Interviewer: The target is the molybdopterin molybdotransferase MoeA from Nocardioides.

Target sequence: MTDPACSVDEHRARVLEGVRALDAEVVPLADALGRRLAADVVADLSVPPFDHAAMDGFAVRAADVAAVPVSLPVTGAVAAGDEVTPLAPGTAIRIMTGAPVPPEADLVVPFEWTSGTDPVEVRERADAGRHIRFEGEDVRAGDVALAAGVRLGPAQLGLLTSVGASTVPVRSRPRLAVLSTGAELVKGHVPDSNSPTLVAAGRDAGADSAAFGPAPDDLAGFRTLLAAAAEAV

Starting nanobody, numbered sequentially along its chain: QVQLQESGGGLVQSGGSLRLSCAASRNDFRFQFMGWYRQAPGNQRELVASIRGRGYASYVDSVKGRFTISRDIAENTVYLQMNSLNPEDTAVYYCKGTYGSSDDFEDYWGKGTQVTVSS

Modelled complex:
Amino acid sequence: MTDPACSVDEHRARVLEGVRALDAEVVPLADALGRRLAADVVADLSVPPFDHAAMDGFAVRAADVAAVPVSLPVTGAVAAGDEVTPLAPGTAIRIMTGAPVPPEADLVVPFEWTSGTDPVEVRERADAGRHIRFEGEDVRAGDVALAAGVRLGPAQLGLLTSVGASTVPVRSRPRLAVLSTGAELVKGHVPDSNSPTLVAAGRDAGADSAAFGPAPDDLAGFRTLLAAAAEAV
Amino acid sequence: QVQLQESGGGLVQSGGSLRLSCAASRNDFRFQFMGWYRQAPGNQRELVASIRGRGYASYVDSVKGRFTISRDIAENTVYLQMNSLNPEDTAVYYCKGTYGSSDDFEDYWGKGTQVTVSS
Repeated sequence: MTDPACSVDEHRARVLEGVRALDAEVVPLADALGRRLAADVVADLSVPPFDHAAMDGFAVRAADVAAVPVSLPVTGAVAAGDEVTPLAPGTAIRIMTGAPVPPEADLVVPFEWTSGTDPVEVRERADAGRHIRFEGEDVRAGDVALAAGVRLGPAQLGLLTSVGASTVPVRSRPRLAVLSTGAELVKGHVPDSNSPTLVAAGRDAGADSAAFGPAPDDLAGFRTLLAAAAEAV
Repeated sequence: QVQLQESGGGLVQSGGSLRLSCAASRNDFRFQFMGWYRQAPGNQRELVASIRGRGYASYVDSVKGRFTISRDIAENTVYLQMNSLNPEDTAVYYCKGTYGSSDDFEDYWGKGTQVTVSS
């Protein structure tokens, strides 16, 4: 019961004095949907995890295509999921989107800028570094991938998977026991619409909610129900 | 804003060595791709060496075996060790860094450092 002289701000402060942040718990990603992070999650893996082609084309050394048109022998091909393929000077490697860029290459020439044949005639060029997605371009290993307090939706779970997290620290759900009382409820004369409403509101707010009752009007029955509710929380 | 500053250029006799450095003004601004370029009088600027990832280096044929590109990620610095220099290596040497995603990248250039190799 509030003090009649208490302002709304003072009353809110009094209510909040008893509220404490819930402990963190570590859960598997499978159980993390809808939870809030309790701590920053640091990436274990970079995203992307390695340098790869941004488009289909040919991996080359930029120096070998400094002047166009130029024809280069094609000495191999690499697709997504393949091992890294070396590139010899003066040659090209056919490369598919997502495929690892050969260590000696510093340029991917889009297929559309070429004859597409072997030998490949390269007809247009770009500076070294183009059409490559670089390791850690989105998130680098060692960086904070997601900050504490973030709610975990599908996109966040996807990012957490990509950076190598299999478990995450989350705030525990509050546990809410909803108790109903009243002789009319116990006898079944009046439906108990408040219990389903309060349980649903608790779940919408992120709590583990359960209803208990209605409580009988004798002390022993009431204490039994209260003890069961306390054990559930 | 990040800025690139080259150092280590100068005059050297044929057969000598120099080490170029290119320091970024911030070490919290990591480039995904870095390179050394050079421009001799009367010529267009050309790529000399590039480095990506954790040390994948690429070189033009005229310097391979003589030049070594390397980087110090913690200091946000790229180096070019130039050995067995000859007069054809005389040029202004520029550092380039690329930052951002492949769709939204920016190139940053240093102001250049002169390397002169006397016969």

Designer: All structures and binding outcomes here are computed predictions, not measurements.

Interviewer: The first step is Phe33Trp in the binder's CDR1. The phenylalanine rests against the target's Asp106, Ala128, Gly129 and Phe134. Does the change improve, impair or maintain binding?

Designer: It likely impairs binding severely, so the starting design remains the current lead. The variant has no reliable predicted pose. One possibility is that the larger indole ring cannot fit where phenylalanine sits.

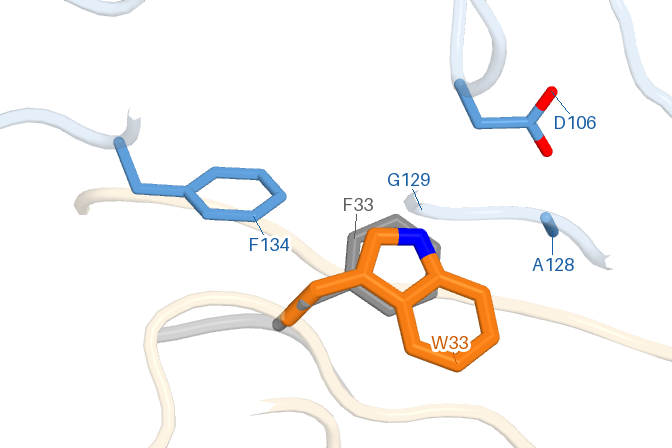
Phe33Trp, with the old side chain gray, the new one orange, and target residues Asp106, Ala128, Gly129 and Phe134 blue. Dashes in these pictures mark polar contacts in a single prediction; the description keeps to bonds found in a majority of the models.

Interviewer: In CDR3, Ser102 hydrogen-bonds to target Arg133 and, through its backbone, to Glu137. True or false: Ser102Gly binds about as well as the current lead?

Designer: True, as predicted, and the change is not kept. Glycine only grazes target Ile132 and Arg133. The binder's Ser101 may compensate, gaining hydrogen bonds to target Arg133 and Glu137 and contact with Phe134.

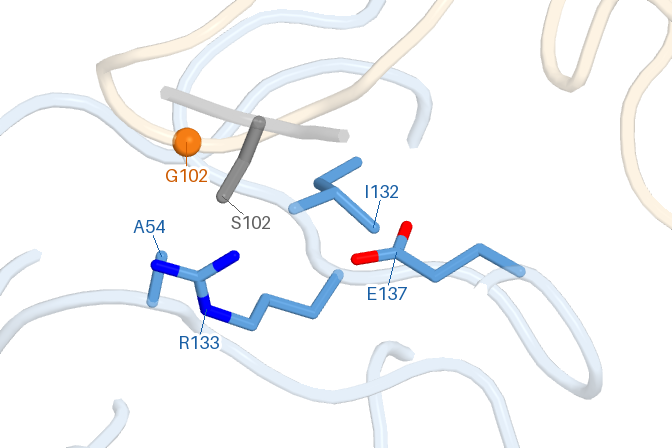
Ser102Gly beside target Ala54, Ile132, Arg133 and Glu137.

Interviewer: Ser58 in CDR2 hydrogen-bonds to the backbone of target Glu104 and touches Asp106. Does Ser58Arg bring stronger binding?

Designer: No, predicted binding weakens greatly, and serine stays. No trustworthy pose emerges, so I can only suggest that arginine is too long for a spot where a small hydroxyl meets the target's backbone.

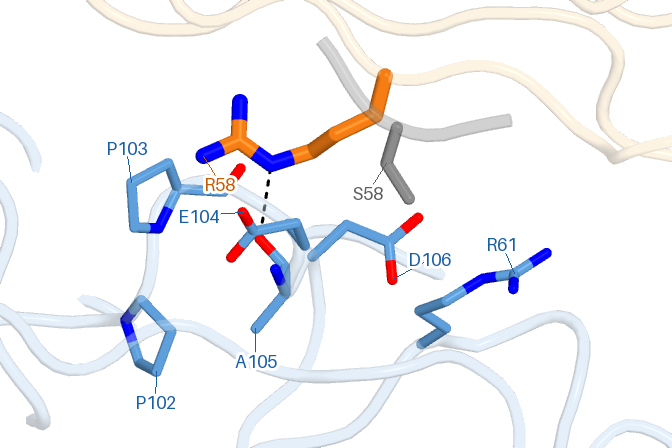
Ser58Arg with target Arg61 and the stretch from Pro102 to Asp106.

Interviewer: Back to the binder's Ser102, with its bonds to target Arg133 and Glu137. Rate Ser102Pro: helps, hurts or neutral?

Designer: Neutral in the prediction, so the current lead stands. Proline lies against target Ala54 and Arg133 without those hydrogen bonds. Since glycine is also tolerated, the serine's bonds appear dispensable.

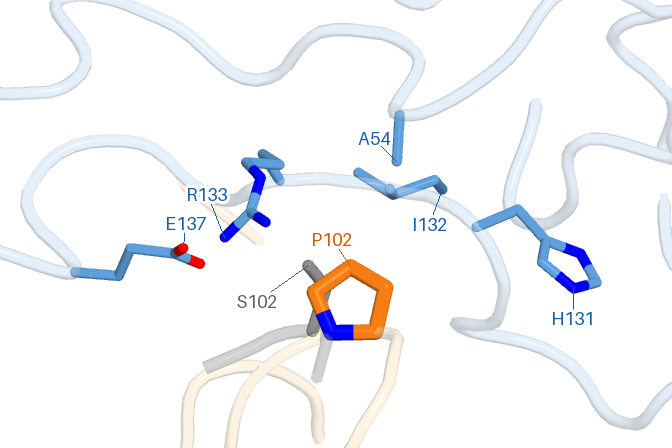
Ser102Pro among target Ala54, His131, Ile132, Arg133 and Glu137.

Interviewer: Gly100 in CDR3 makes only faint contact with target Glu137. What is your estimate for Gly100Ser?

Designer: It likely improves binding, and this variant becomes the current lead. The serine sits against target Phe134 and hydrogen-bonds to Glu137. Elsewhere, binder Lys96 gains a hydrogen bond to the backbone of target Ala128 and is no longer near the like-charged target Arg130, while the backbone of binder Ser102 bonds to target Asp138. A small hydroxyl side chain probably fills unused space while giving the carboxylate a partner.

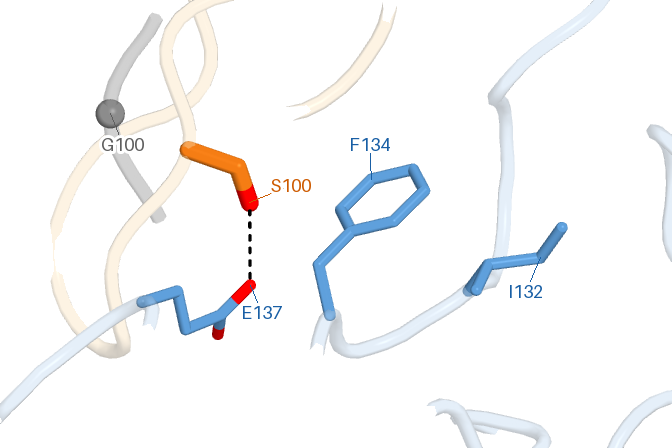
Gly100Ser with target Ile132, Phe134 and Glu137.

Interviewer: Arg54 in CDR2 forms a salt bridge with target Glu135. Suppose I claim that Arg54Lys and the current lead bind about equally. True or false?

Designer: True, their modelled binding is similar, and arginine is retained. Lysine scarcely reaches target Glu135, which suggests that this salt bridge contributes little.

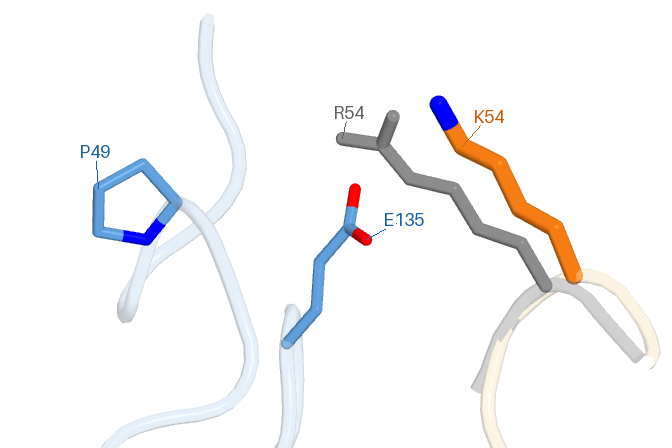
Arg54Lys near target Pro49 and Glu135.

Interviewer: Next door in CDR2, Gly53 just brushes target Asp51. Does Gly53Arg strengthen binding?

Designer: No, predicted binding matches the current lead, and the change is dropped. The arginine leans on target Arg140, and binder Arg30 gains a salt bridge with target Asp143. Bringing two positive charges together may cancel the value of the added contacts.

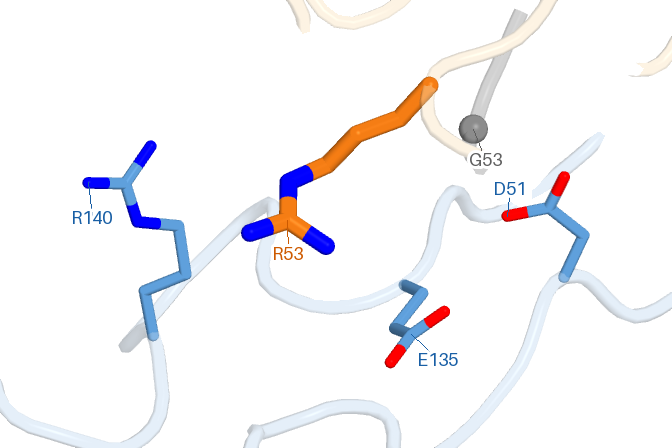
Gly53Arg with target Asp51, Glu135 and Arg140.

Interviewer: Lys96 in CDR3 makes a salt bridge with target Asp127 and a hydrogen bond to the backbone of Ala128. How do you rate Lys96Asn?

Designer: It hurts predicted binding badly, so lysine stays. The variant cannot be placed on the target with confidence. Asparagine is short and neutral, and presumably lacks both the reach and the charge to serve those partners.

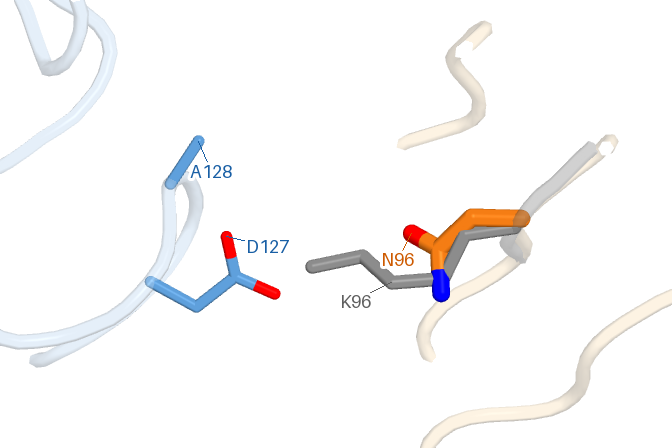
Lys96Asn laid onto the earlier design's pose, with target Asp127 and Ala128.

Interviewer: Gly53Asn returns to the CDR2 glycine that lightly touches target Asp51. Is binding improved, impaired or maintained?

Designer: Likely improved, and the change joins Gly100Ser in the current lead. Asparagine hydrogen-bonds to target Asp51 and rests against Glu135, while binder Arg54 gains a bond to the backbone of target Pro49. A compact, neutral amide seems to suit these acidic neighbours, donating a hydrogen bond without the repulsion that arginine meets at target Arg140.

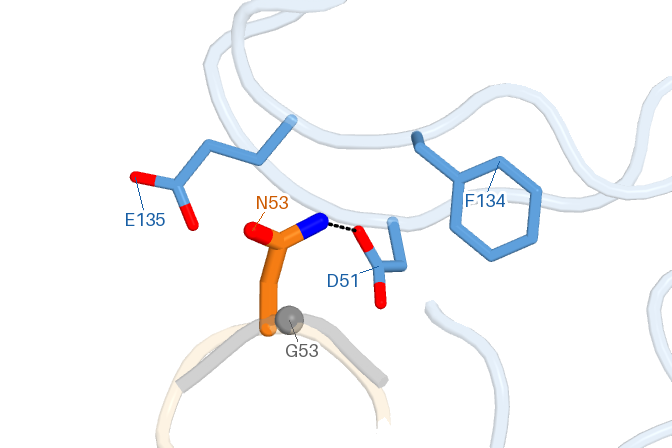
Gly53Asn beside target Asp51, Phe134 and Glu135.

Interviewer: Phe33Ile replaces the CDR1 ring lying against target Asp106, Ala128, Gly129 and Phe134. True or false: binding stays about equal?

Designer: False. The variant is predicted to bind worse and is set aside. Isoleucine loses target Gly129 while keeping the other partners. Binder Tyr37 also loses target Asp127, and binder Gln32 loses target Glu137. New packing by binder Leu47 and Arg52 apparently falls short of compensating. Together with the tryptophan result, this suggests that shape matters here as well as hydrophobicity.

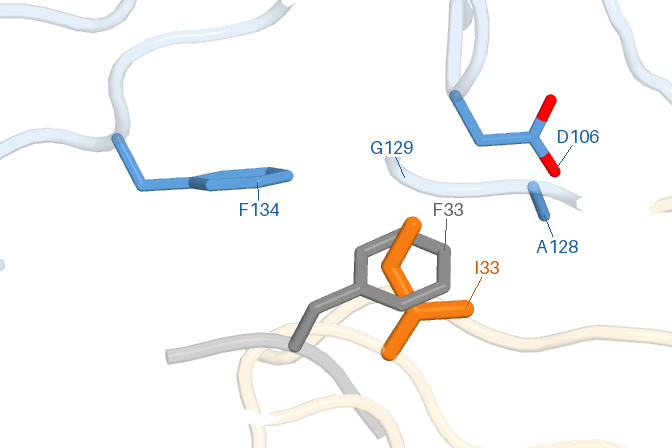
Phe33Ile among target Asp106, Ala128, Gly129 and Phe134.

Interviewer: Ser58Pro replaces the CDR2 serine that bonds to the backbone of target Glu104 and touches Asp106. Does stronger binding result?

Designer: No, computed binding weakens, and serine remains. Proline touches both residues but cannot donate a hydrogen bond. Binder Arg52 gains packing against target Asp51, but binder Asn53 loses target Glu135, and binder Arg54 loses its bond to target Pro49. With arginine also faring poorly, the small hydroxyl probably matters.

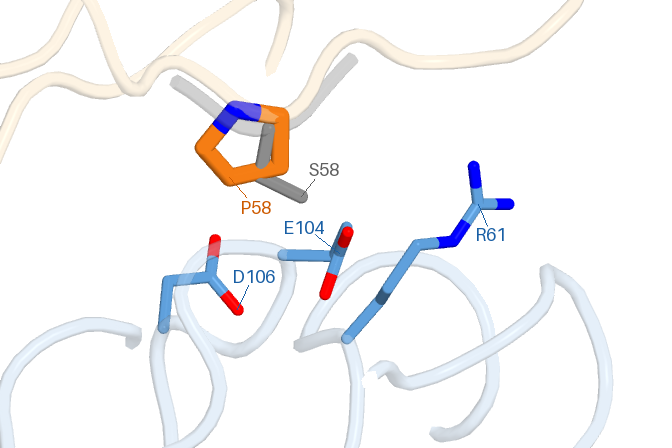
Ser58Pro with target Arg61, Glu104 and Asp106.

Interviewer: Tyr56 in CDR2 lies against target Pro103. Does Tyr56Asp help, hurt or make no difference?

Designer: It hurts predicted binding and is not kept. Aspartate still touches target Pro103, but puts a negative charge near Asp51. Neighbouring contacts rearrange, with binder Asn53 trading its hydrogen bond to target Asp51 for one to the backbone of Glu135. Repulsion and the loss of an aromatic face against proline may both contribute.

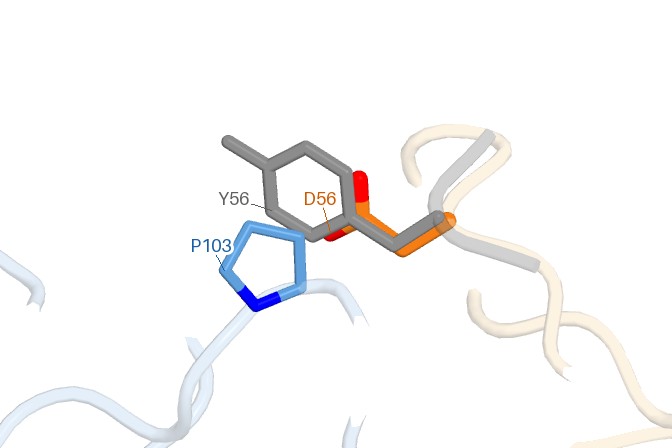
Tyr56Asp beside target Pro103.

Interviewer: Phe105 in CDR3 rests on target Arg130. What do you expect from Phe105Gln?

Designer: It likely maintains binding, leaving the current lead in place. Glutamine hydrogen-bonds to target Arg130 and the backbones of Gly129 and Ile132, and the backbone of binder Ser102 gains a bond to target Arg133. These polar contacts may simply balance the lost ring packing and the cost of shedding water.

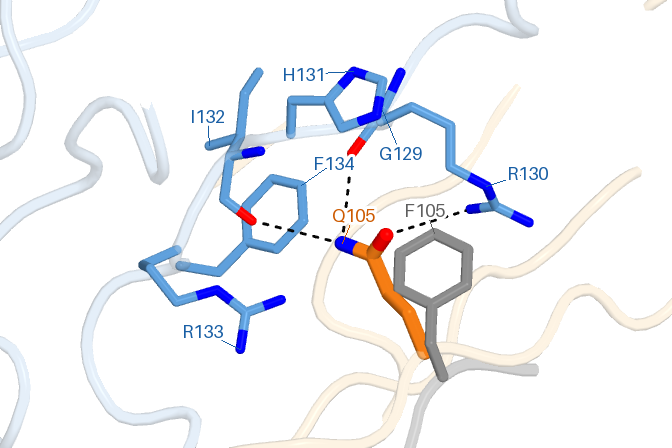
Phe105Gln along the target loop from Gly129 to Phe134.

Interviewer: Ser101 in CDR3 only skims target Glu137 and Asp138. The claim is that Ser101Tyr binds about as well as the current lead. True or false?

Designer: True according to the prediction, and serine stays. Tyrosine makes equally little contact, so its ring probably adds no useful packing. Small shifts elsewhere have no evident net effect: binder Lys96 loses its bond to target Ala128, for example, while binder Ser102 gains one to target Arg133.

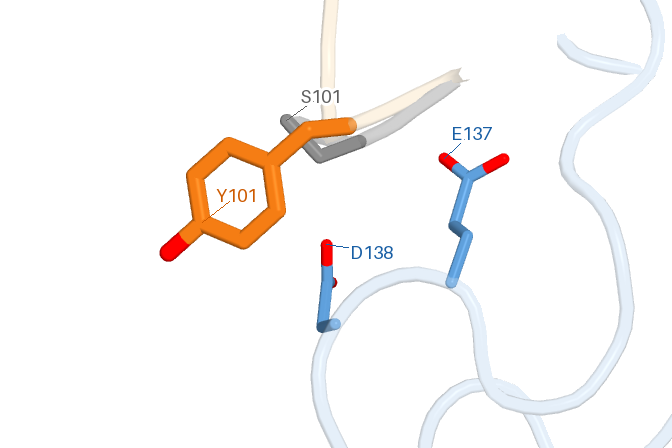
Ser101Tyr near target Glu137 and Asp138.

Interviewer: Consider Phe33Asn, at the CDR1 position contacting target Asp106, Ala128, Gly129 and Phe134. Does it bind more strongly than the current lead?

Designer: No, it is predicted to bind far more weakly, and phenylalanine stays. Of those partners, asparagine keeps only Gly129. Despite some new packing elsewhere, binder Tyr37 and Arg52 lose hydrogen bonds to target Asp127 and Val101, respectively. A small polar side chain probably leaves this site underfilled.

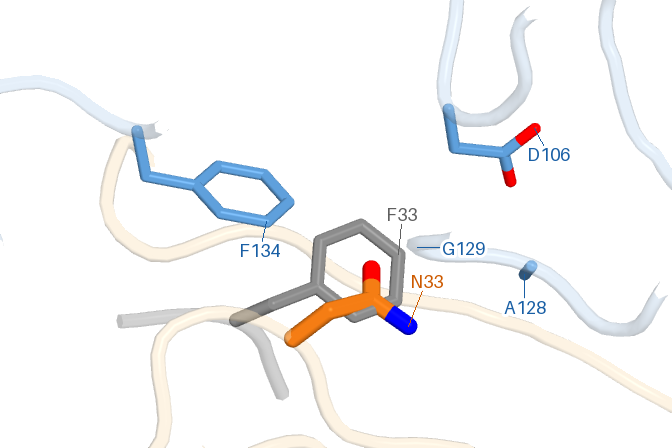
Phe33Asn with target Asp106, Ala128, Gly129 and Phe134.

Interviewer: Which design comes out best overall?

Designer: Gly53Asn/Gly100Ser, which is predicted to bind better than the starting nanobody.

Final sequence: QVQLQESGGGLVQSGGSLRLSCAASRNDFRFQFMGWYRQAPGNQRELVASIRNRGYASYVDSVKGRFTISRDIAENTVYLQMNSLNPEDTAVYYCKGTYSSSDDFEDYWGKGTQVTVSS

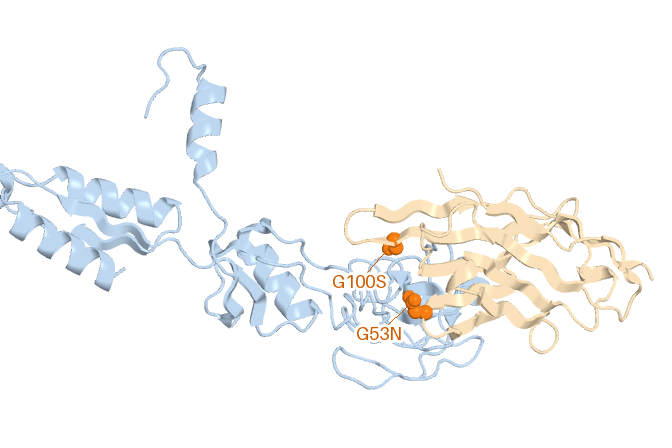
The whole final complex, with the target pale blue, the binder pale orange, and the Gly53Asn/Gly100Ser side chains as orange spheres.

Interviewer: What does this target want from a binder?

Designer: The predictions favor a close fit to its charged loops. On the binder, that means phenylalanine at 33 against target Phe134 and its neighbours, a long positive lysine at 96 for target Asp127, a small hydroxyl at 58 for the backbone of target Glu104, and tyrosine at 56 against target Pro103. Binder Arg52 also bridges to target Asp51 and bonds to nearby backbone, though no change tests its importance.

They also favor compact, neutral hydrogen-bond donors facing acidic residues: asparagine at 53 for target Asp51, and serine at 100 for target Glu137. Binder positions 54, 101, 102 and 105 tolerate the replacements tried without benefiting, so extra contacts alone do not promise better predicted binding.

They argue against a larger, branched or small polar residue at binder position 33, arginine or proline at 58, a short neutral side chain at 96, and a negative charge at 56 near target Asp51.